# Design review: a nanobody against a HicA family toxin

This site posed the problem of reaching nonpolar surface in a strongly basic neighbourhood. On the target, a type II toxin-antitoxin system HicA family toxin, a helix lies beside a valine-rich strand, with arginines and lysines around both. A binder had to cover the hydrophobic side chains while accommodating charges and exposed backbone. All structures and binding effects here were computed, and would need confirming by experiment.

Target sequence: MSKLPSLPYQRIIRALQKAGWVVVRQRGSHIRLQKRVQGELLKITVPAHHPVKRSTLAHILKQARVDLEEFLSLV

Starting nanobody: QVQLVESGGGLVQAGGSLRLSCAASGYTKHIEQNGWFRQAPGKEREGVAAMGLVGGNILYADSVKGRFTISRDKGKNTVYLQMDSLKPEDTATYYCAALVLLPGGKFSFQWGQGTQVTVSS

Predicted structure:
Amino acid sequence: MSKLPSLPYQRIIRALQKAGWVVVRQRGSHIRLQKRVQGELLKITVPAHHPVKRSTLAHILKQARVDLEEFLSLV
Amino acid sequence: QVQLVESGGGLVQAGGSLRLSCAASGYTKHIEQNGWFRQAPGKEREGVAAMGLVGGNILYADSVKGRFTISRDKGKNTVYLQMDSLKPEDTATYYCAALVLLPGGKFSFQWGQGTQVTVSS
Repeated sequence: MSKLPSLPYQRIIRALQKAGWVVVRQRGSHIRLQKRVQGELLKITVPAHHPVKRSTLAHILKQARVDLEEFLSLV
Repeated sequence: QVQLVESGGGLVQAGGSLRLSCAASGYTKHIEQNGWFRQAPGKEREGVAAMGLVGGNILYADSVKGRFTISRDKGKNTVYLQMDSLKPEDTATYYCAALVLLPGGKFSFQWGQGTQVTVSS
């Protein structure tokens, strides 16, 4: 089983961009991304941390509907 | 380090069309996204359309979907917003935006000065 990495937020944002997410704003330490999936507008927030906690990354990937192996291939 | 200049705003009757242009110059090779935002008096600036250059996705706000089209001329470093079926509620200052990857890996939004769009009933 692949293990959740400890990554800085820039690496996470880049992988999400490769998965089709767009950055829509940043307010303080919170970066909002959005993507339309099958007509539904999905919204996630990535904290601008160095690194982002593994549990936070797990939550982000669940909300983004990106499985871990897909994410790791994009990092 | 990126300069963005909007043009094409103006006064138009409801149901009409406008095409906004945004010319980018300077340090343009690290632009990761282009987009259009708008702000009406007394309201927060809101995203209208975004084009992700890394992933290739285009995103529209629900309020403009089907009426507005973002496009890009790569050769001219110019982004367009075609606005059709305009409504009075589209009245706002429209800002071109670029998401840029800075040295050191930090993301930054770069903004134009804005162009006014006024839609009369």

Residues are numbered sequentially along each chain, without an antibody numbering scheme.

In the starting model, the binder's Gln33, Leu59, Leu99 and Phe109 lay along the target's strand from Val22 to Arg25, while its Val54 and Phe107 rested on the helix. The binder's Glu32, Glu44 and Asp62 formed salt bridges with the target's Arg14, Arg27 and Arg36, respectively. Each mutant was built on and compared with the baseline, the best design up to that point.

## 1. V54L

V54L in the binder's CDR2 was expected to leave affinity for the target about the same. Valine had touched the target's Arg14, Gln17 and Lys18, and leucine kept the first two. The extra carbon apparently added little against these long, flexible side chains, so valine stayed.

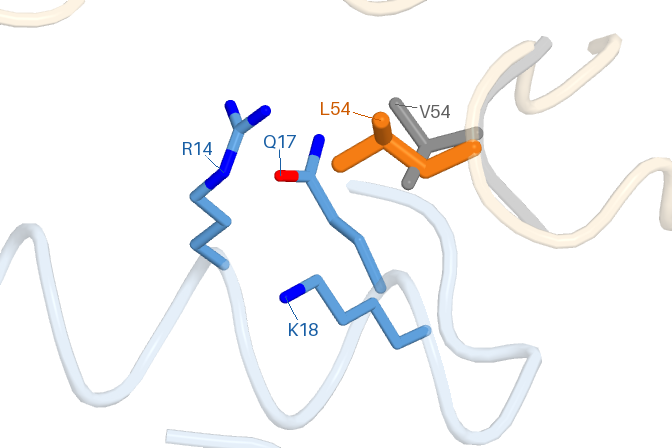
V54L is shown with the old side chain in gray, the new one in orange, and the target's Arg14, Gln17 and Lys18 in blue. The close-ups each come from a single predicted structure, whose polar contacts are dashed; the text goes by what most predictions agree on, which may be fewer bonds.

## 2. F109L

My read on F109L, in CDR3, was a probable loss in affinity. The phenyl ring had covered the target's Val23, Val24 and Arg25, whereas leucine only grazed Gln26. The binder's Val54 also lost contact with the target's Arg14. A smaller, branched group seemed unable to span the strand, and phenylalanine was retained.

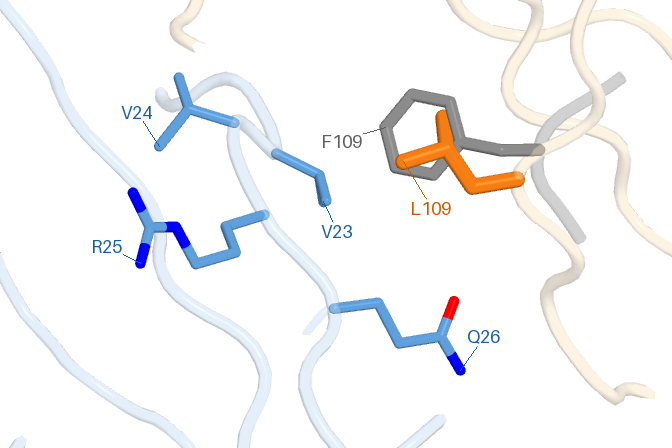
F109L is shown beside the target's Val23, Val24, Arg25 and Gln26.

## 3. L99I

For the L99I mutant, also in CDR3, the predicted strength of binding shrank. Leucine had rested on the target's Val23, but the isoleucine mutant could not be placed reliably. Branching nearer the backbone may have fitted poorly, though no contacts were available to show it. The baseline stood.

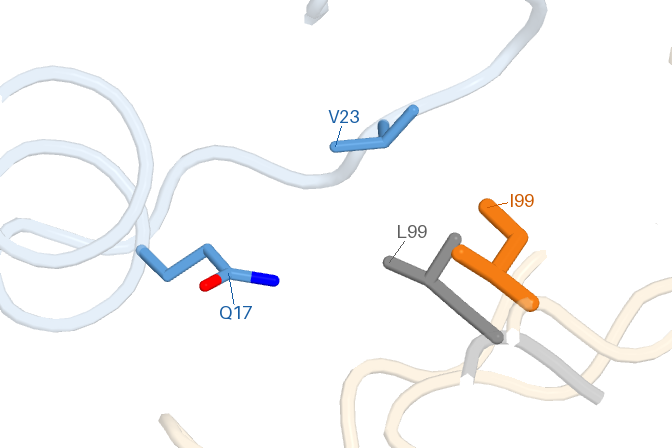
L99I is shown near the target's Gln17 and Val23.

## 4. L59S

L59S modified the binder's CDR2, and its computed affinity fell sharply. Leucine had nestled against the target's Val22, Gln34 and Leu41; with serine, the binding arrangement became uncertain. A short, polar side chain probably left this largely hydrophobic patch uncovered, and the replacement was dropped.

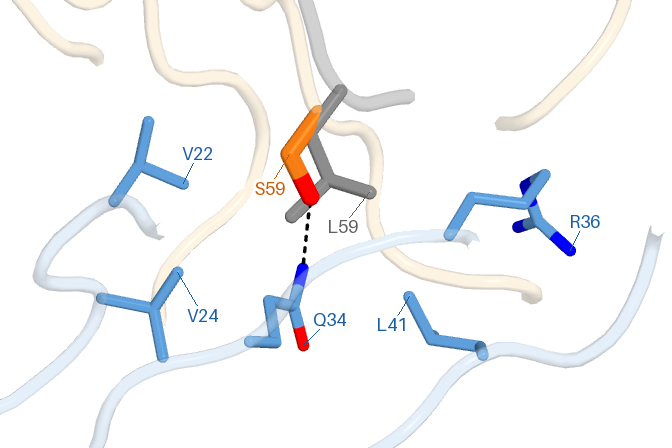
L59S is shown with the target's Val22, Val24, Gln34, Arg36 and Leu41.

## 5. E32L/G52N

With E32L/G52N, predicted binding improved relative to the baseline. In CDR1, leucine gave up the glutamate's salt bridge to the target's Arg14 and only brushed Arg14 and Gln17. The binder's Val54 lost its Arg14 contact too. In CDR2, glycine had scarcely reached the target's Val22, whereas asparagine hydrogen-bonded to the backbone of Gln17 and Trp21.

An amide suits exposed backbone, but neither replacement was tested alone, so the credit could not be divided. Both entered the baseline.

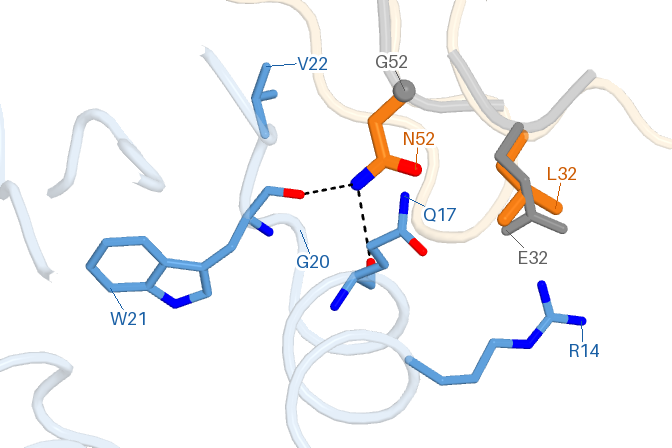
E32L/G52N is shown with the target's Arg14, Gln17, Gly20, Trp21 and Val22.

## 6. F107L

F107L in CDR3 was expected to raise affinity. Leucine kept the ring's contacts with the target's Gln10 and Ile13, and added both packing and a backbone hydrogen bond with Tyr9. The binder's Asn52 also settled against the target's Gln17. The smaller side chain may have let the loop sit closer to the helix. This replacement was carried forward.

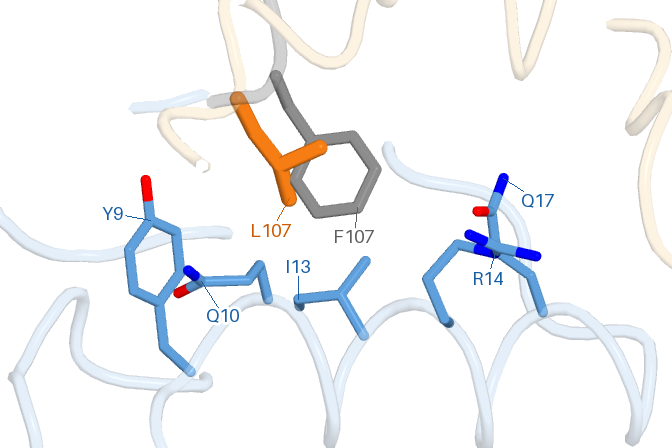
F107L is shown against the target's Tyr9, Gln10, Ile13, Arg14 and Gln17.

## 7. N52H

I read N52H as a probable large loss in affinity. Asparagine had bonded to the backbone of the target's Gln17 and Trp21, while the histidine mutant yielded no dependable model of the complex. The ring was perhaps too bulky for the spot where helix gives way to strand. Asparagine stayed.

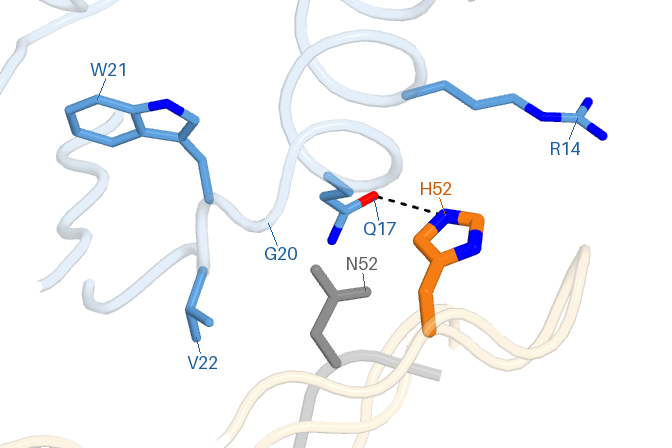
N52H is shown near the target's Arg14, Gln17, Gly20, Trp21 and Val22.

## 8. V54H

For the V54H mutant, modelled binding strength dropped steeply. Valine's packing on the target's Gln17 and Lys18 gave way to glancing contact with Arg14 and Lys18, although the binder's Gln33 gained a hydrogen bond to the target's Gln17. A polar ring seemed less suited than valine or leucine to the hydrocarbon stems of these residues. The mutant was set aside.

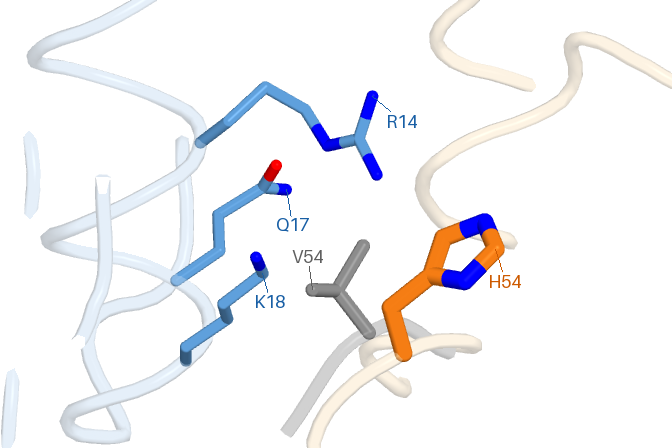
V54H is shown beside the target's Arg14, Gln17 and Lys18.

## 9. N52S

The binder was next altered by N52S, and its predicted affinity held steady. Serine lost both hydrogen bonds to the target's backbone and made only faint contact with Gln17 and Val22. The binder's Gln33 traded packing on the target's Val22 for a hydrogen bond to Gln17, its Leu101 reached Gln10, and its Asn57 lost a bond to Gly20.

Asparagine's bonds thus appeared dispensable, perhaps because nearby contacts compensated. The baseline kept Asn52.

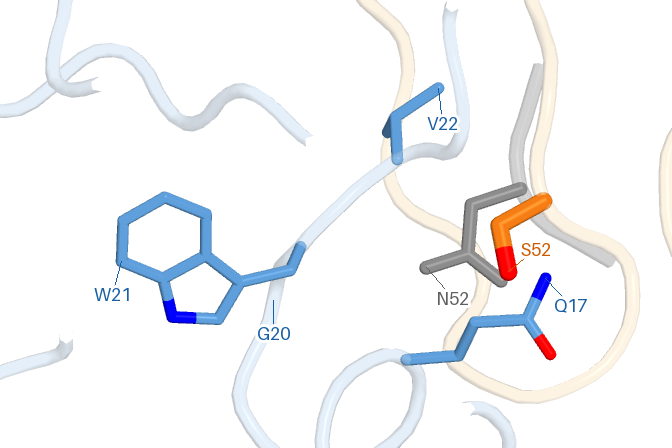
N52S is shown with the target's Gln17, Gly20, Trp21 and Val22.

## 10. F109Y

With F109Y, computed binding deteriorated greatly. Tyrosine still touched the target's Val23 and hydrogen-bonded to its backbone, but lost phenylalanine's contact with Arg25. The binder's Leu107 also released the target's Tyr9, and its Asn52 stopped packing on Gln17. Accommodating the hydroxyl may have shifted CDR3, costing more than the new bond returned. Phenylalanine remained.

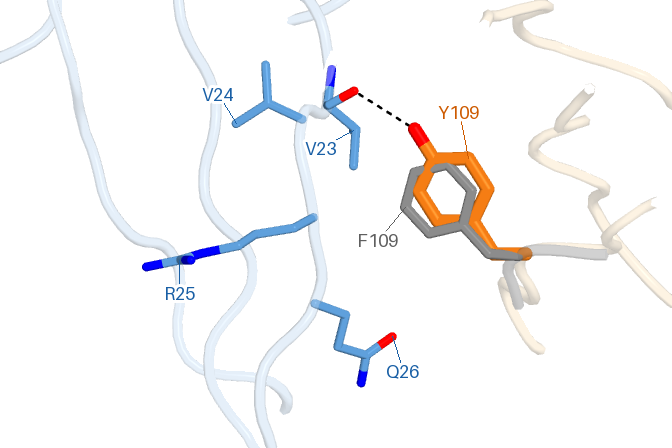
F109Y is shown along the target's Val23, Val24, Arg25 and Gln26.

## 11. K106E

K106E in CDR3 was expected to leave affinity essentially intact. Lysine had only skimmed the target's Tyr9, whereas glutamate packed against it and hydrogen-bonded to Tyr9 and His50. The contacts did not explain why this brought no gain, and the replacement was not adopted.

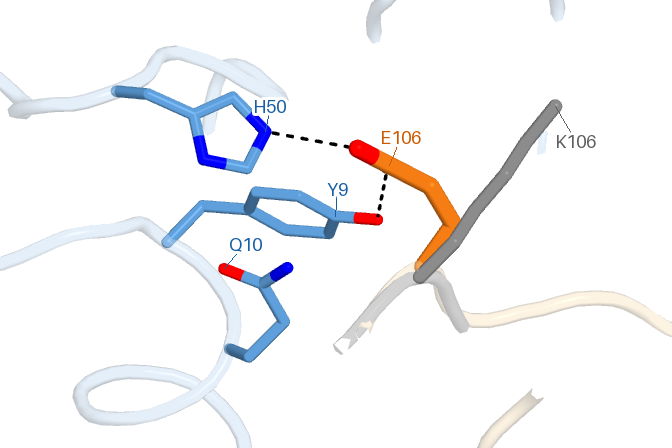
K106E is shown near the target's Tyr9, Gln10 and His50.

## 12. L99W

My read on L99W was a probable large gain in affinity. Leucine had reached only the target's Val23, while tryptophan spanned Ile13, Val23, Gln26 and Ile31. The binder's Gly55 gained a backbone-to-backbone hydrogen bond with the target's Gln17, although Asn52 no longer packed there.

The broad indole apparently filled a mostly hydrophobic space between helix and sheet that leucine and isoleucine were too small to cover. This mutant became the baseline.

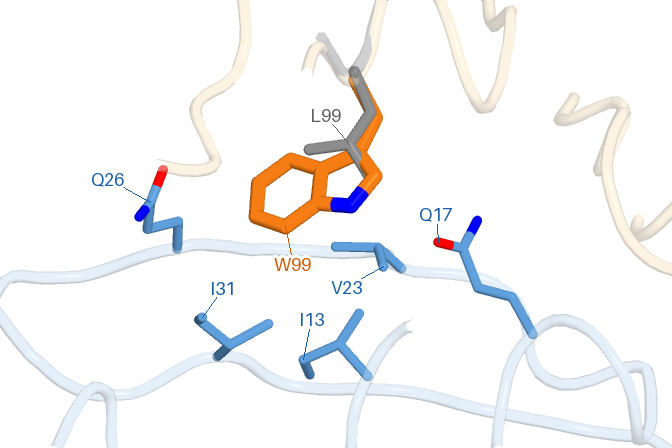
L99W is shown among the target's Ile13, Gln17, Val23, Gln26 and Ile31.

## 13. V54P/F109I

For the V54P/F109I mutant, predicted binding strength shrank drastically. Valine had lain on the target's Gln17 and Lys18, and phenylalanine on Val23, Arg25 and Gln26; the mutant had no trustworthy placement. Proline could have distorted CDR2, and isoleucine removed a ring that leucine had already failed to replace. Either or both may have been responsible, and neither was kept.

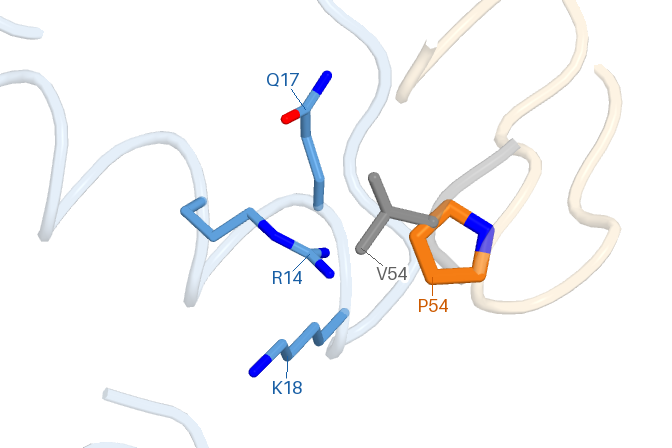
The V54P replacement is shown beside the target's Arg14, Gln17 and Lys18.

## 14. N34V/V54L

N34V/V54L changed both CDR1 and CDR2, and modelled affinity stayed level. The binder's position 34 made no consistent target contact before or after. Leu54 added the target's Arg14 to valine's contacts, and the binder's Leu32, Asn52 and Trp99 gained contacts with the helix. However, the salt bridge from its Glu44 to the target's Arg27 disappeared. These shifts may have cancelled out, and the baseline was unchanged.

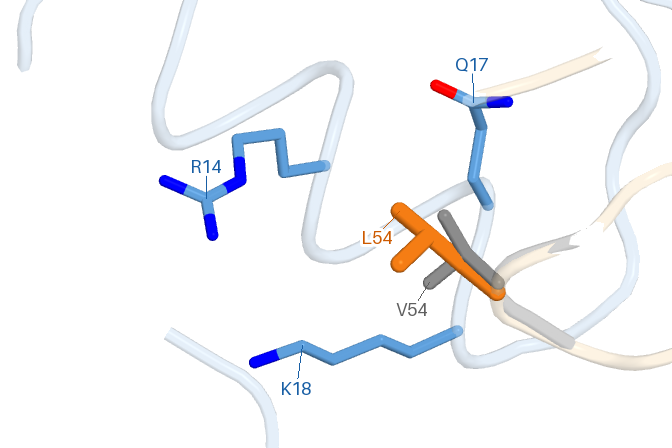
The V54L replacement is shown against the target's Arg14, Gln17 and Lys18.

## 15. S108Y

With S108Y in CDR3, predicted binding deteriorated. Tyrosine, like serine, made only marginal contact with the target's Gln26. Meanwhile, the binder's Leu107 lost its backbone bond to the target's Tyr9, and its Phe109 lost Gln26. The added bulk seemed to disturb both neighbours, so serine stayed.

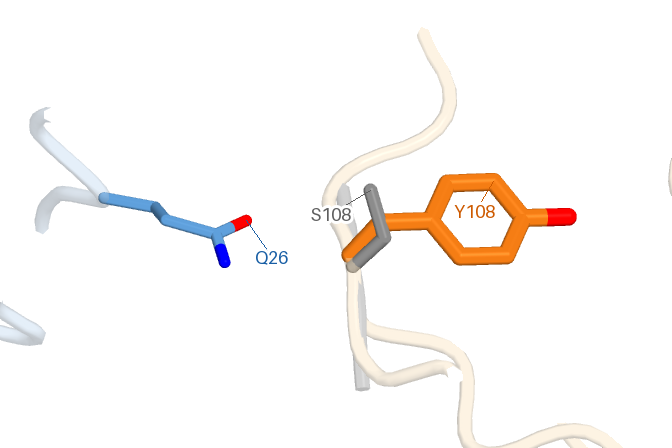
S108Y is shown next to the target's Gln26.

## 16. W99G

W99G was expected to lower affinity severely. Glycine removed the side chain that had covered the target's Ile13, Val23, Gln26 and Ile31, and the complex could no longer be modelled with confidence. An emptied space and a more flexible loop were both plausible causes. Tryptophan was retained.

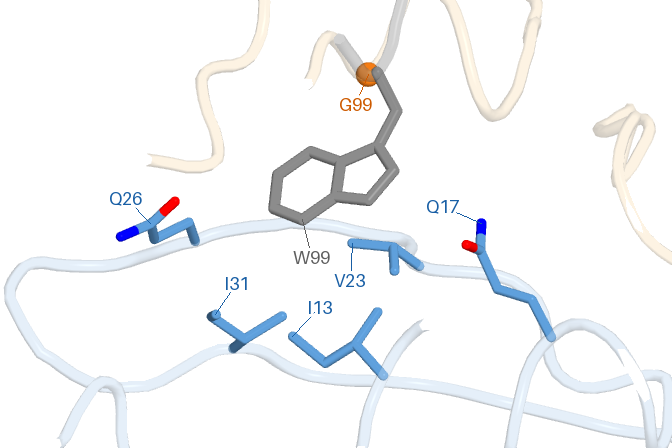
W99G is shown with the target's Ile13, Gln17, Val23, Gln26 and Ile31.

## The resulting design

The best design was the mutant from section 12, carrying E32L/G52N/L99W/F107L. It was predicted to bind far better than the starting nanobody, and its interface was modelled with confidence.

Final nanobody: QVQLVESGGGLVQAGGSLRLSCAASGYTKHILQNGWFRQAPGKEREGVAAMNLVGGNILYADSVKGRFTISRDKGKNTVYLQMDSLKPEDTATYYCAAWVLLPGGKLSFQWGQGTQVTVSS

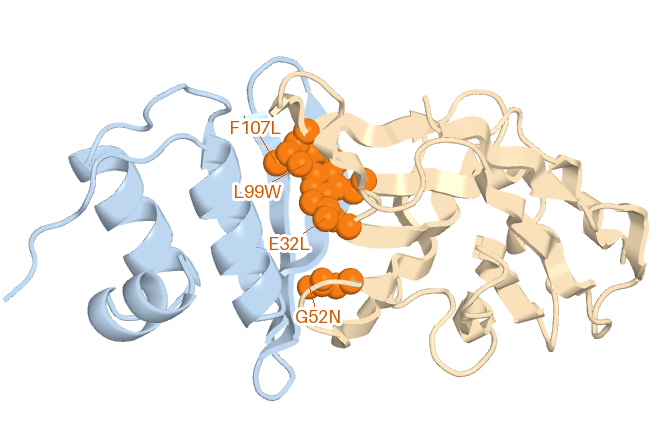
The whole final complex is shown with the target in pale blue, the binder in pale orange, and side chains that differ from the start as orange spheres.

## What this target wants

The predictions favored hydrophobic side chains matched to each patch. In the binder's CDR3, that meant tryptophan at 99 over the target's Ile13, Val23 and Ile31, leucine at 107 against Tyr9, Gln10 and Ile13, and phenylalanine at 109 along the strand. In CDR2, they favored leucine at 59 over the target's Val22, valine or leucine at 54 against the helix, and a small residue such as asparagine or serine at 52.

The binder's Gln33, Gly55 and Asn57 supplied hydrogen bonds to the target's backbone, and its Glu44 and Asp62 paired with arginines, but these positions were never varied. The salt bridge to the target's Arg14 could be given up, at least alongside G52N.

The predictions argued against histidine at binder positions 52 and 54, serine at 59, isoleucine or glycine at 99, tyrosine at 108, and leucine or tyrosine at 109. Extra hydrogen bonds did not by themselves ensure better computed binding, while the largest gain came with broader nonpolar coverage between helix and sheet.